# A helical minibinder on the surface of TsaE

The binder covers a patch of loops, strand edges and short helical stretches on TsaE, a tRNA threonylcarbamoyladenosine biosynthesis protein from Rhodospirillales. The surface mixes two tryptophans and a glycine-rich loop with acidic and basic side chains.

Target sequence: MARRYARTARTHAPLRQQEKAGGTVLFLDTEDATAALAAHLARLARPGDSILLSGPLGAGKSVLARAFLRAFCSSPGMEVPSPTYTLVQPYAGPICTAHHFDLWRLGGPDELDELGWDDARDGLVLVEWPERLEDMTPPDALHITLAVLPDGRRTARLHGWADRLPPTLTDTGAAP

Starting binder, 78 residues: SEAEIRRLQQLSYEEALDDIEYRRELRQEKRAVAENGATPESEERIAELEILIAIAMRLADLFAALAERLEERLRRQQ

Structure prediction before any mutation:
């Protein structure tokens, strides 16, 4: 734990930033909590938005993504298969198309053109494994970092959409 | 145990992050070679990075597979 800090920390303090951060941590220990967050974000979303989901396997990225897409498309029973191998799957929503990206296997940002990234940005993009975007990361994105605490509880930290989310819901400090 | 599963999932994630950094550096090295020509140092680093990339993704996949296998065993014990 903390390695990502040694390599990702650009101001490069290790994870001495031991989570005392002062940012807000949301607990997503139930499916209802995940669905409530998803529904709230779906109501705030606009064409051109980006939502980026970071975190290890098992942290709940796909569960949150599915809940969001169902809420965003007003389609509670909609099937949301994992786009792990196709890398992208579009969903027709009432205000725009949402594209669900899973970039785990993306070789690099130069491959995004083949996935239709630029056109997808006209609607909403929901991205699992956004670290593969590198310099293509939208600057106005909502970043959601999912984690599992040592005791098994699932958490989310939100950064971004400062004009739409109250500070009590977002970490307004340093970017991820 | 569940703690072991979570540790493996975290290790898989960390290896994938390393892969991203190695690929970024590899692209930078290859760009420099294209612009300025190869040197013994750049060729050696490129070879190293290609090995590191191959190792990182194999470990990421291995740790993910081990976590999945332990999850299956835990479910069967319950």
């Amino acid at each position: 734990m903390a390695r990502r800090y040694a390599r990702t920390a650009r101001t490069h303090a290790p994870l001495r930033q031991q989570e005392k951060a002062g940012g807000t941590v949301l607990f997503l220990d139930t499916e209802d909590a995940t669905a409530a967050l998803a529904a709230h974000l779906a109501r705030l979303a606009r064409p051109g938005d980006s939502i980026l989901l970071s975190g290890p396997l098992g942290a709940g990225k796909s569960v949150l993504a599915r809940a969001f897409l169902r809420a965003f498309c007003s389609s509670p029973g909609m099937e949301v298969p994992s786009p792990t191998y196709t890398l992208v799957q579009p969903y027709a929503g009432p205000i725009c198309t949402a594209h669900h990206f899973d970039l785990w296997r993306l070789g690099g940002p130069d491959e995004l053109d083949e996935l239709g990234w630029d056109d997808a940005r006209d609607g909403l993009v929901l991205v699992e494994w956004p670290e593969r975007l590198e310099d293509m990361t939208p600057p106005d994105a909502l970043h959601i970092t999912l984690a599992v605490l040592p005791d098994g509880r699932r958490t989310a930290r939100l950064h971004g959409w400062a004009d739409r989310l109250p500070p009590t819901l977002t970490d307004t400090g340093a970017a991820p | 145990s569940e703690a072991e599963i979570r540790r493996l999932q975290q290790l898989s994630y960390e290896e994938a992050l390393d892969d991203i950094e190695y690929r970024r550096e590899l692209r930078q090295e290859k760009r420099a070679v294209a612009e300025n020509g190869a040197t013994p140092e750049s060729e050696e680093r490129i070879a190293e990075l290609e090995i590191l990339i191959a190792i990182a993704m194999r470990l990421a996949d291995l740790f993910a597979a081990l976590a999945e296998r332990l999850e299956e065993r835990l479910r069967r014990q319950q």

The binder's first helix runs from the target's Val148 and Pro150, past Pro56 and Trp129, to Glu131, Arg132 and Glu134. Its second helix meets the target's Trp104 and Arg105. All structures and binding effects here are computed, so however plausible, they remain unmeasured predictions.

Changes always refer to binder residues. Each mutant is built on and compared with the baseline, the best design so far.

## Arg24→His/Arg27→His

Does binding get better or worse with Arg24→His/Arg27→His?

Prediction: Much worse, most likely. In the baseline, both first-helix arginines form salt bridges with the target's Glu134. Histidine is shorter and mostly uncharged, so it probably cannot replace them. The mutant has no reliable pose to confirm this.

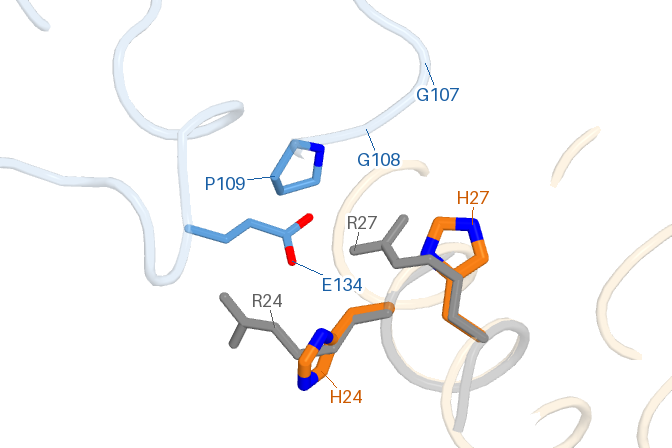
Arg24→His/Arg27→His laid onto the earlier pose near the target's Gly107, Pro109 and Glu134, with old side chains gray, new ones orange and target residues blue. Each close-up shows one of several predicted models, with close polar atoms joined by dashes; some don't hold up in repeat predictions, and the text doesn't count them.

## Gln9→Trp/Asp18→Thr

Can Gln9→Trp/Asp18→Thr out-bind the baseline?

Prediction: No, it falls short. Gln9 rests against the target's Leu57, while Asp18, further along the first helix, has no lasting partner. Tryptophan may be too bulky, or threonine may weaken the helix, but the mutant's placement is too uncertain to tell.

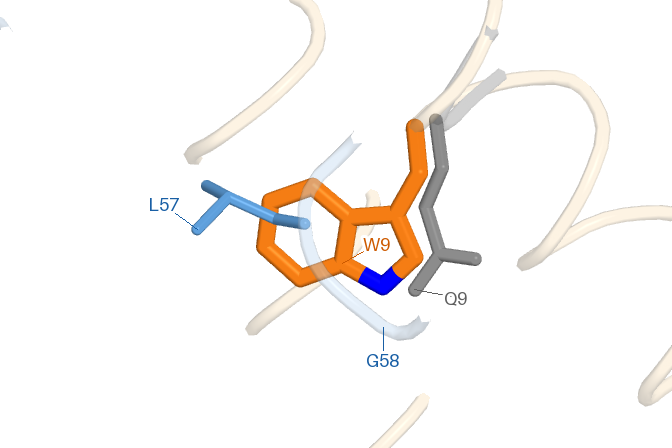
Gln9→Trp beside the target's Leu57 and Gly58.

## Asp18→Ser/Ala60→Gly

Does Asp18→Ser/Ala60→Gly leave binding unchanged?

Prediction: No, binding goes down. Ala60, on the second helix, touches the target's Trp104, and glycine removes its methyl group. Both new residues could also loosen their helices. No dependable pose emerges, and Asp18 has no steady contact whose loss would explain the decline.

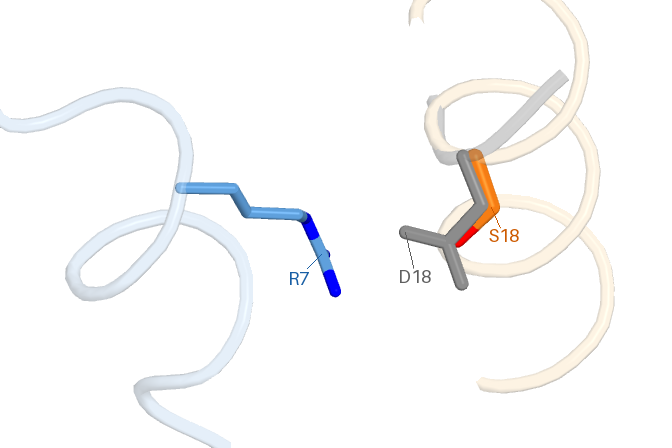
Asp18→Ser laid onto the earlier pose, with the target's Arg7.

## Tyr13→Phe/Ala16→Gln

Does Tyr13→Phe/Ala16→Gln help, hurt or make no difference?

Prediction: It hurts badly. The binder's Tyr13 lies against the target's Gly55, Pro56 and Trp129 and hydrogen-bonds to Glu131, while Ala16 meets Trp104 and Trp129. Phenylalanine lacks the bonding hydroxyl, and glutamine may crowd the tryptophans. The mutant cannot be placed with confidence, and either change could be responsible.

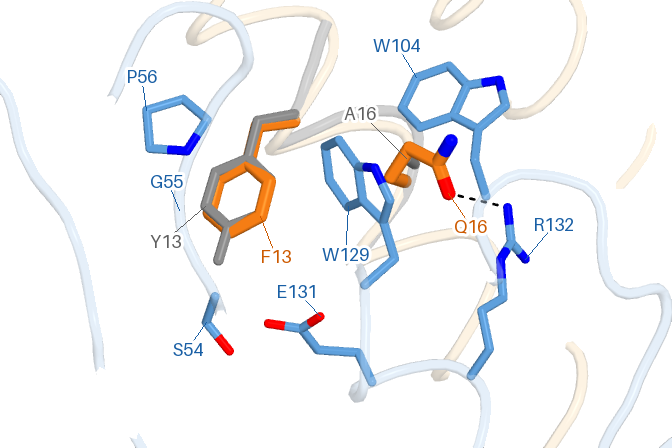
Tyr13→Phe/Ala16→Gln among the target's Pro56, Trp104, Trp129 and Glu131.

## Asp19→Tyr

Is binding stronger or weaker with Asp19→Tyr?

Prediction: Weaker, most likely. Asp19 forms a salt bridge from the first helix to the target's Arg132, which neutral tyrosine cannot do. Although the new pose is unresolved, this single change suggests that a compact acid suits the site.

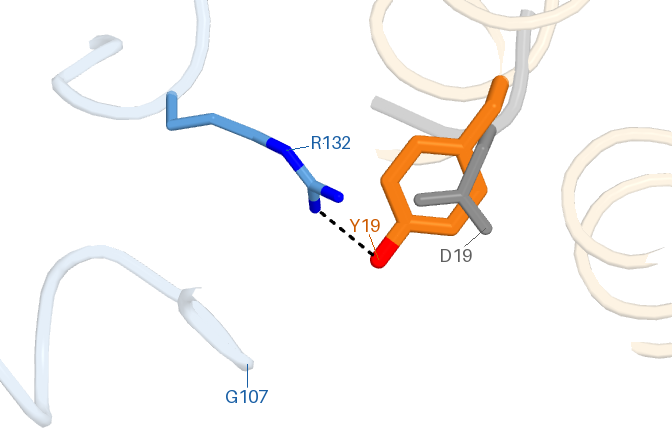
Asp19→Tyr near the target's Gly107 and Arg132.

## Ala16→Gly/Arg24→Lys

Can Ala16→Gly/Arg24→Lys bind more tightly than the baseline?

Prediction: Yes, it can. The pose shifts, and Gly16 only grazes the target's Trp104, Trp129 and Arg132, where alanine sat against both tryptophans. Lys24 just brushes Glu134, without arginine's salt bridge. These lighter contacts do not explain the gain, though losing a methyl may let the helix settle better. Both changes enter the baseline.

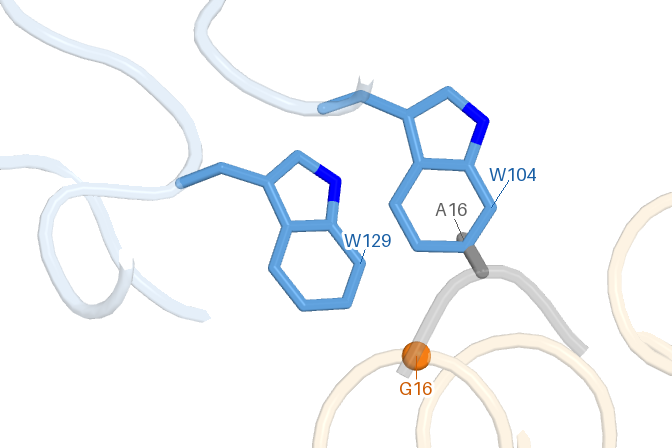
Ala16→Gly facing the target's Trp104 and Trp129.

## Ser1→Gly/Ile20→Val

Does binding stay the same with Ser1→Gly/Ile20→Val?

Prediction: No, it goes up. Position 1, at the binder's tip, makes no regular target contact as either residue. Val20 keeps isoleucine's packing against the target's Glu131 and Arg132 but gives up Trp129. A smaller hydrophobic side chain may fit more comfortably here, although its effect is not isolated. Both changes are carried forward.

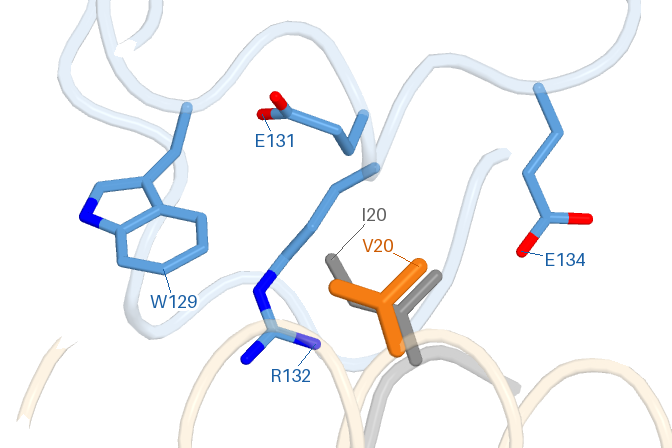
Ile20→Val beside the target's Trp129, Glu131, Arg132 and Glu134.

## Arg27→Gln

Is Arg27→Gln helpful, harmful or neutral?

Prediction: Harmful. In the baseline, Arg27 forms a salt bridge with the target's Glu134 and a hydrogen bond to the Gly107 backbone. Shorter, neutral glutamine keeps neither. The binder shifts, its Arg23 takes up a bond to Gly107, and its Leu17 loses contact with Trp129. Reach and positive charge both seem useful at position 27.

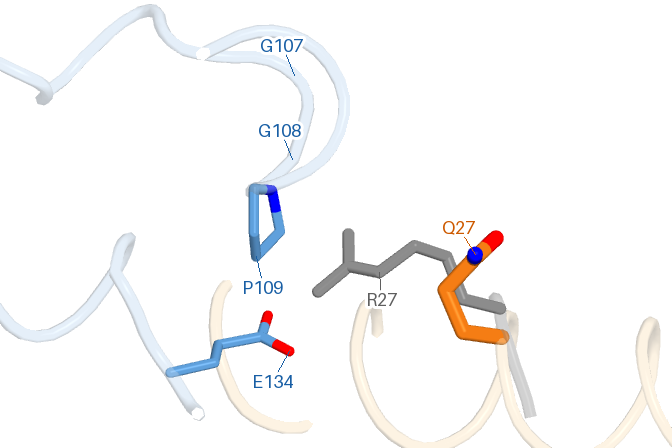
Arg27→Gln near the target's Gly107, Gly108, Pro109 and Glu134.

## Gly16→Lys/Met57→Ile

Does binding improve or worsen with Gly16→Lys/Met57→Ile?

Prediction: It most likely worsens sharply. Lys16 presses against the target's Trp104 and Trp129, which glycine hardly reaches. On the second helix, Ile57 loses methionine's contact with Trp104. The binder's Leu17 also leaves Trp129, and its Asp61 loses a salt bridge with Arg105. Lysine may prop the surfaces apart, though isoleucine's shorter reach could contribute.

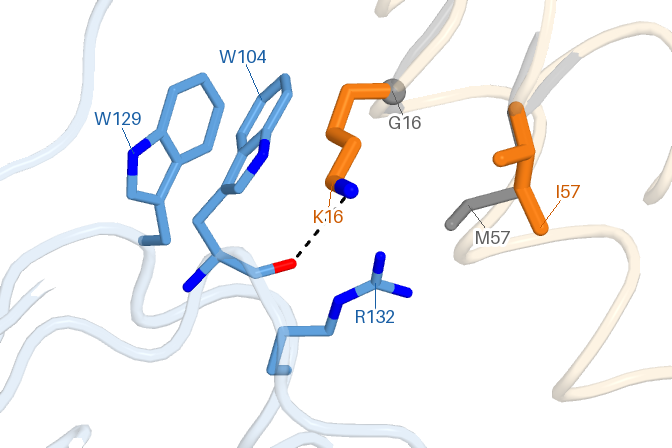
Gly16→Lys/Met57→Ile with the target's Trp104, Trp129 and Arg132, the old binder laid onto the new pose.

## Val20→Leu/Lys24→Tyr

Can Val20→Leu/Lys24→Tyr outdo the baseline?

Prediction: No, it falls far short. Leu20 adds the target's His12 and Glu134 to valine's partners, but Tyr24 scarcely meets Glu134, against which lysine now packs. In the shifted pose, the binder's Gly16 backbone bonds to Arg132, Asp18 pairs with Arg4, and Arg23 touches Gly107.

Meanwhile, the binder's Tyr13 loses a hydrogen bond to the Gly55 backbone, and Leu17 leaves Glu131. The new contacts apparently do not make up for a disturbed fit and the lost positive charge.

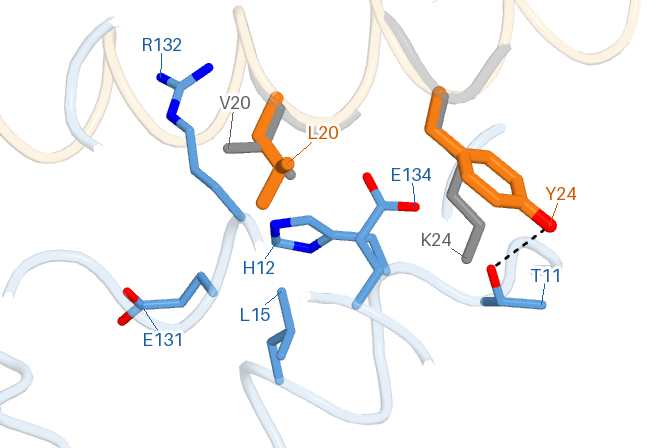
Val20→Leu/Lys24→Tyr near the target's His12, Glu131, Arg132 and Glu134, the old binder laid onto the new pose.

## Leu17→Thr/Ala60→Asp

Is binding unaffected by Leu17→Thr/Ala60→Asp?

Prediction: No, it drops steeply. The binder's Leu17 covers the target's Trp129 and Glu131, and Ala60 touches Trp104. Threonine offers less hydrophobic surface, while aspartate brings a negative charge to an aromatic contact. Either could be costly, but there is no trustworthy pose to inspect.

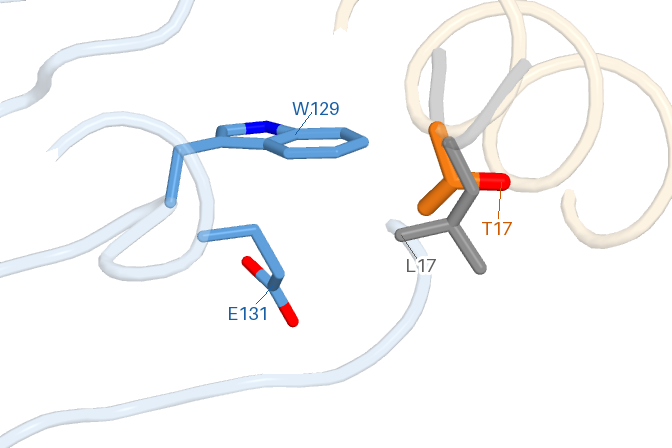
Leu17→Thr laid onto the earlier pose beside the target's Trp129 and Glu131.

## Gln10→Phe/Ala60→Val

How does Gln10→Phe/Ala60→Val rate: helpful, harmful or neutral?

Prediction: Very harmful. Phe10, like glutamine, only skims the target's Pro56, and Val60 still touches Trp104. However, the pose moves, separating the binder's Leu17 from Trp129 and its Asp61 from Arg105. Branched valine may take up too much room, though phenylalanine cannot be ruled out.

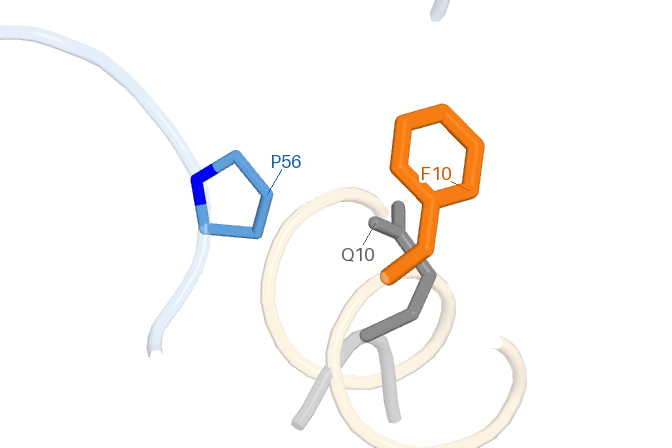
Gln10→Phe beside the target's Pro56.

## Gly16→Arg/Asp19→Glu

Is the hold on the target tighter or looser with Gly16→Arg/Asp19→Glu?

Prediction: Far looser, most likely. Arginine puts a long side chain where glycine just clears the target's tryptophans. Glutamate keeps the charge that pairs Asp19 with the target's Arg132, but lengthens its reach. The pose is undetermined, yet crowding at position 16 would fit the glutamine and lysine mutants too.

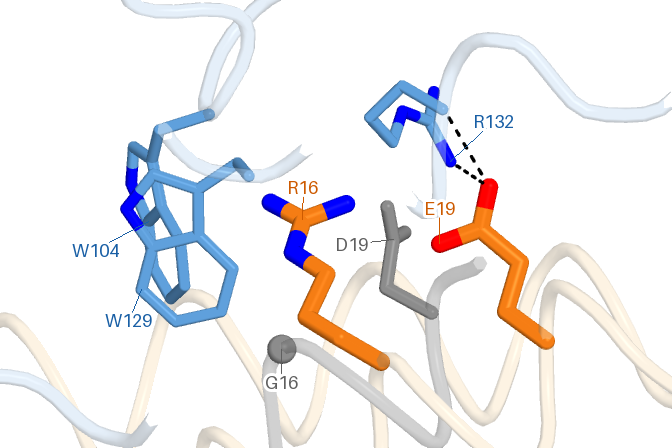
Gly16→Arg/Asp19→Glu near the target's Trp104, Trp129 and Arg132.

## Ser12→Asn

Can Ser12→Asn bind better than the baseline?

Prediction: Yes, it can. Ser12, on the first helix, has no consistent target contact, whereas the longer asparagine reaches the target's Leu57. The binder's Arg23 also gains contact with Gly107. The benefit belongs to this one change and plausibly comes from filling a small gap. Asn12 joins the baseline.

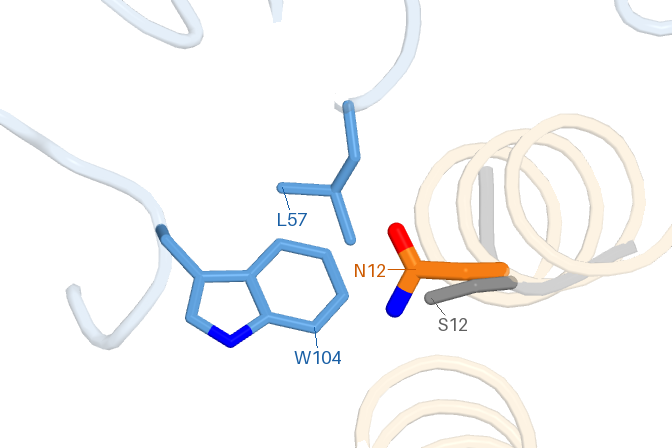
Ser12→Asn with the target's Leu57 and Trp104, the old binder laid onto the new pose.

## Tyr13→His

Does Tyr13→His leave binding unchanged?

Prediction: Yes, about unchanged. Histidine keeps tyrosine's packing against the target's Gly55, Pro56 and Trp129 but lacks the hydrogen bond to Glu131. The ring therefore seems to matter more than that bond, which casts suspicion on glutamine in Tyr13→Phe/Ala16→Gln. The baseline keeps tyrosine.

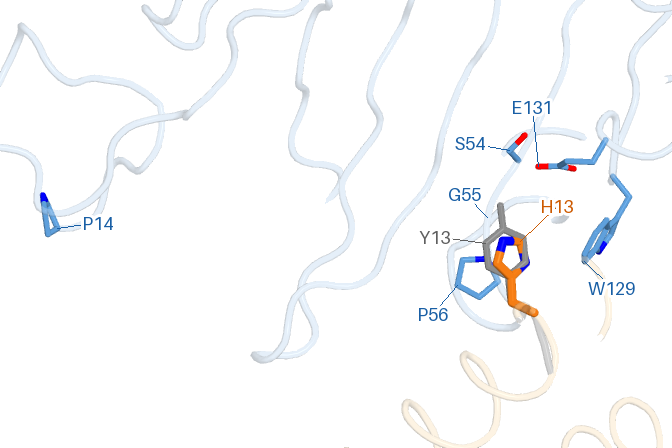
Tyr13→His among the target's Gly55, Pro56, Trp129 and Glu131.

## The resulting design

The best design carries Ser1→Gly/Ser12→Asn/Ala16→Gly/Ile20→Val/Arg24→Lys. It is predicted to bind far better than the starting binder, with a confidently modelled interface.

Its sequence: GEAEIRRLQQLNYEEGLDDVEYRKELRQEKRAVAENGATPESEERIAELEILIAIAMRLADLFAALAERLEERLRRQQ

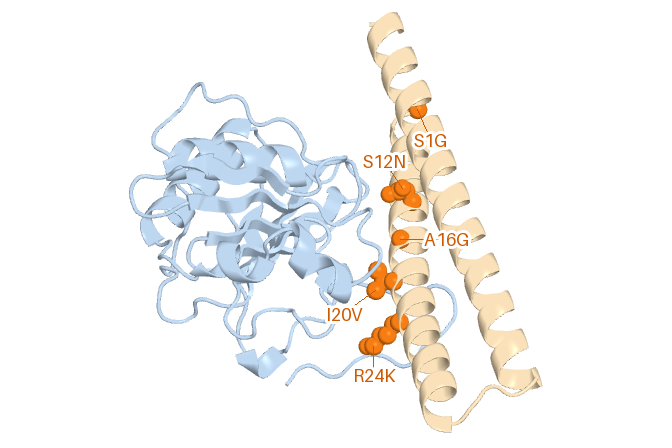
The whole final complex, with the target pale blue, the binder pale orange and side chains that differ from the start as orange spheres.

## What this target wants from a binder

The predictions favor a close fit around the target's Trp104 and Trp129. On the binder's first helix, that means a ring at 13 (tyrosine or histidine), glycine at 16, leucine at 17 and valine at 20. On the second, Met57 and Ala60 meet Trp104. Apart from position 13, these preferences come from paired changes and are tentative.

Single changes give firmer support for Asn12 against the target's Leu57, Asp19 opposite Arg132, and Arg27 opposite Glu134. The binder's Lys24 also lies against Glu134 and Gln9 against Leu57. Its Arg6, at the target's Val148 and Pro150, Arg23, at Gly107, and Asp61, paired with Arg105, complete the modelled interface but are never varied.

The predictions argue against long side chains at 16, replacing alanine at 60, and removing the charge at 19 or 27. Added bulk deserves particular caution, since mutants that gain contacts in one place can lose the fit elsewhere.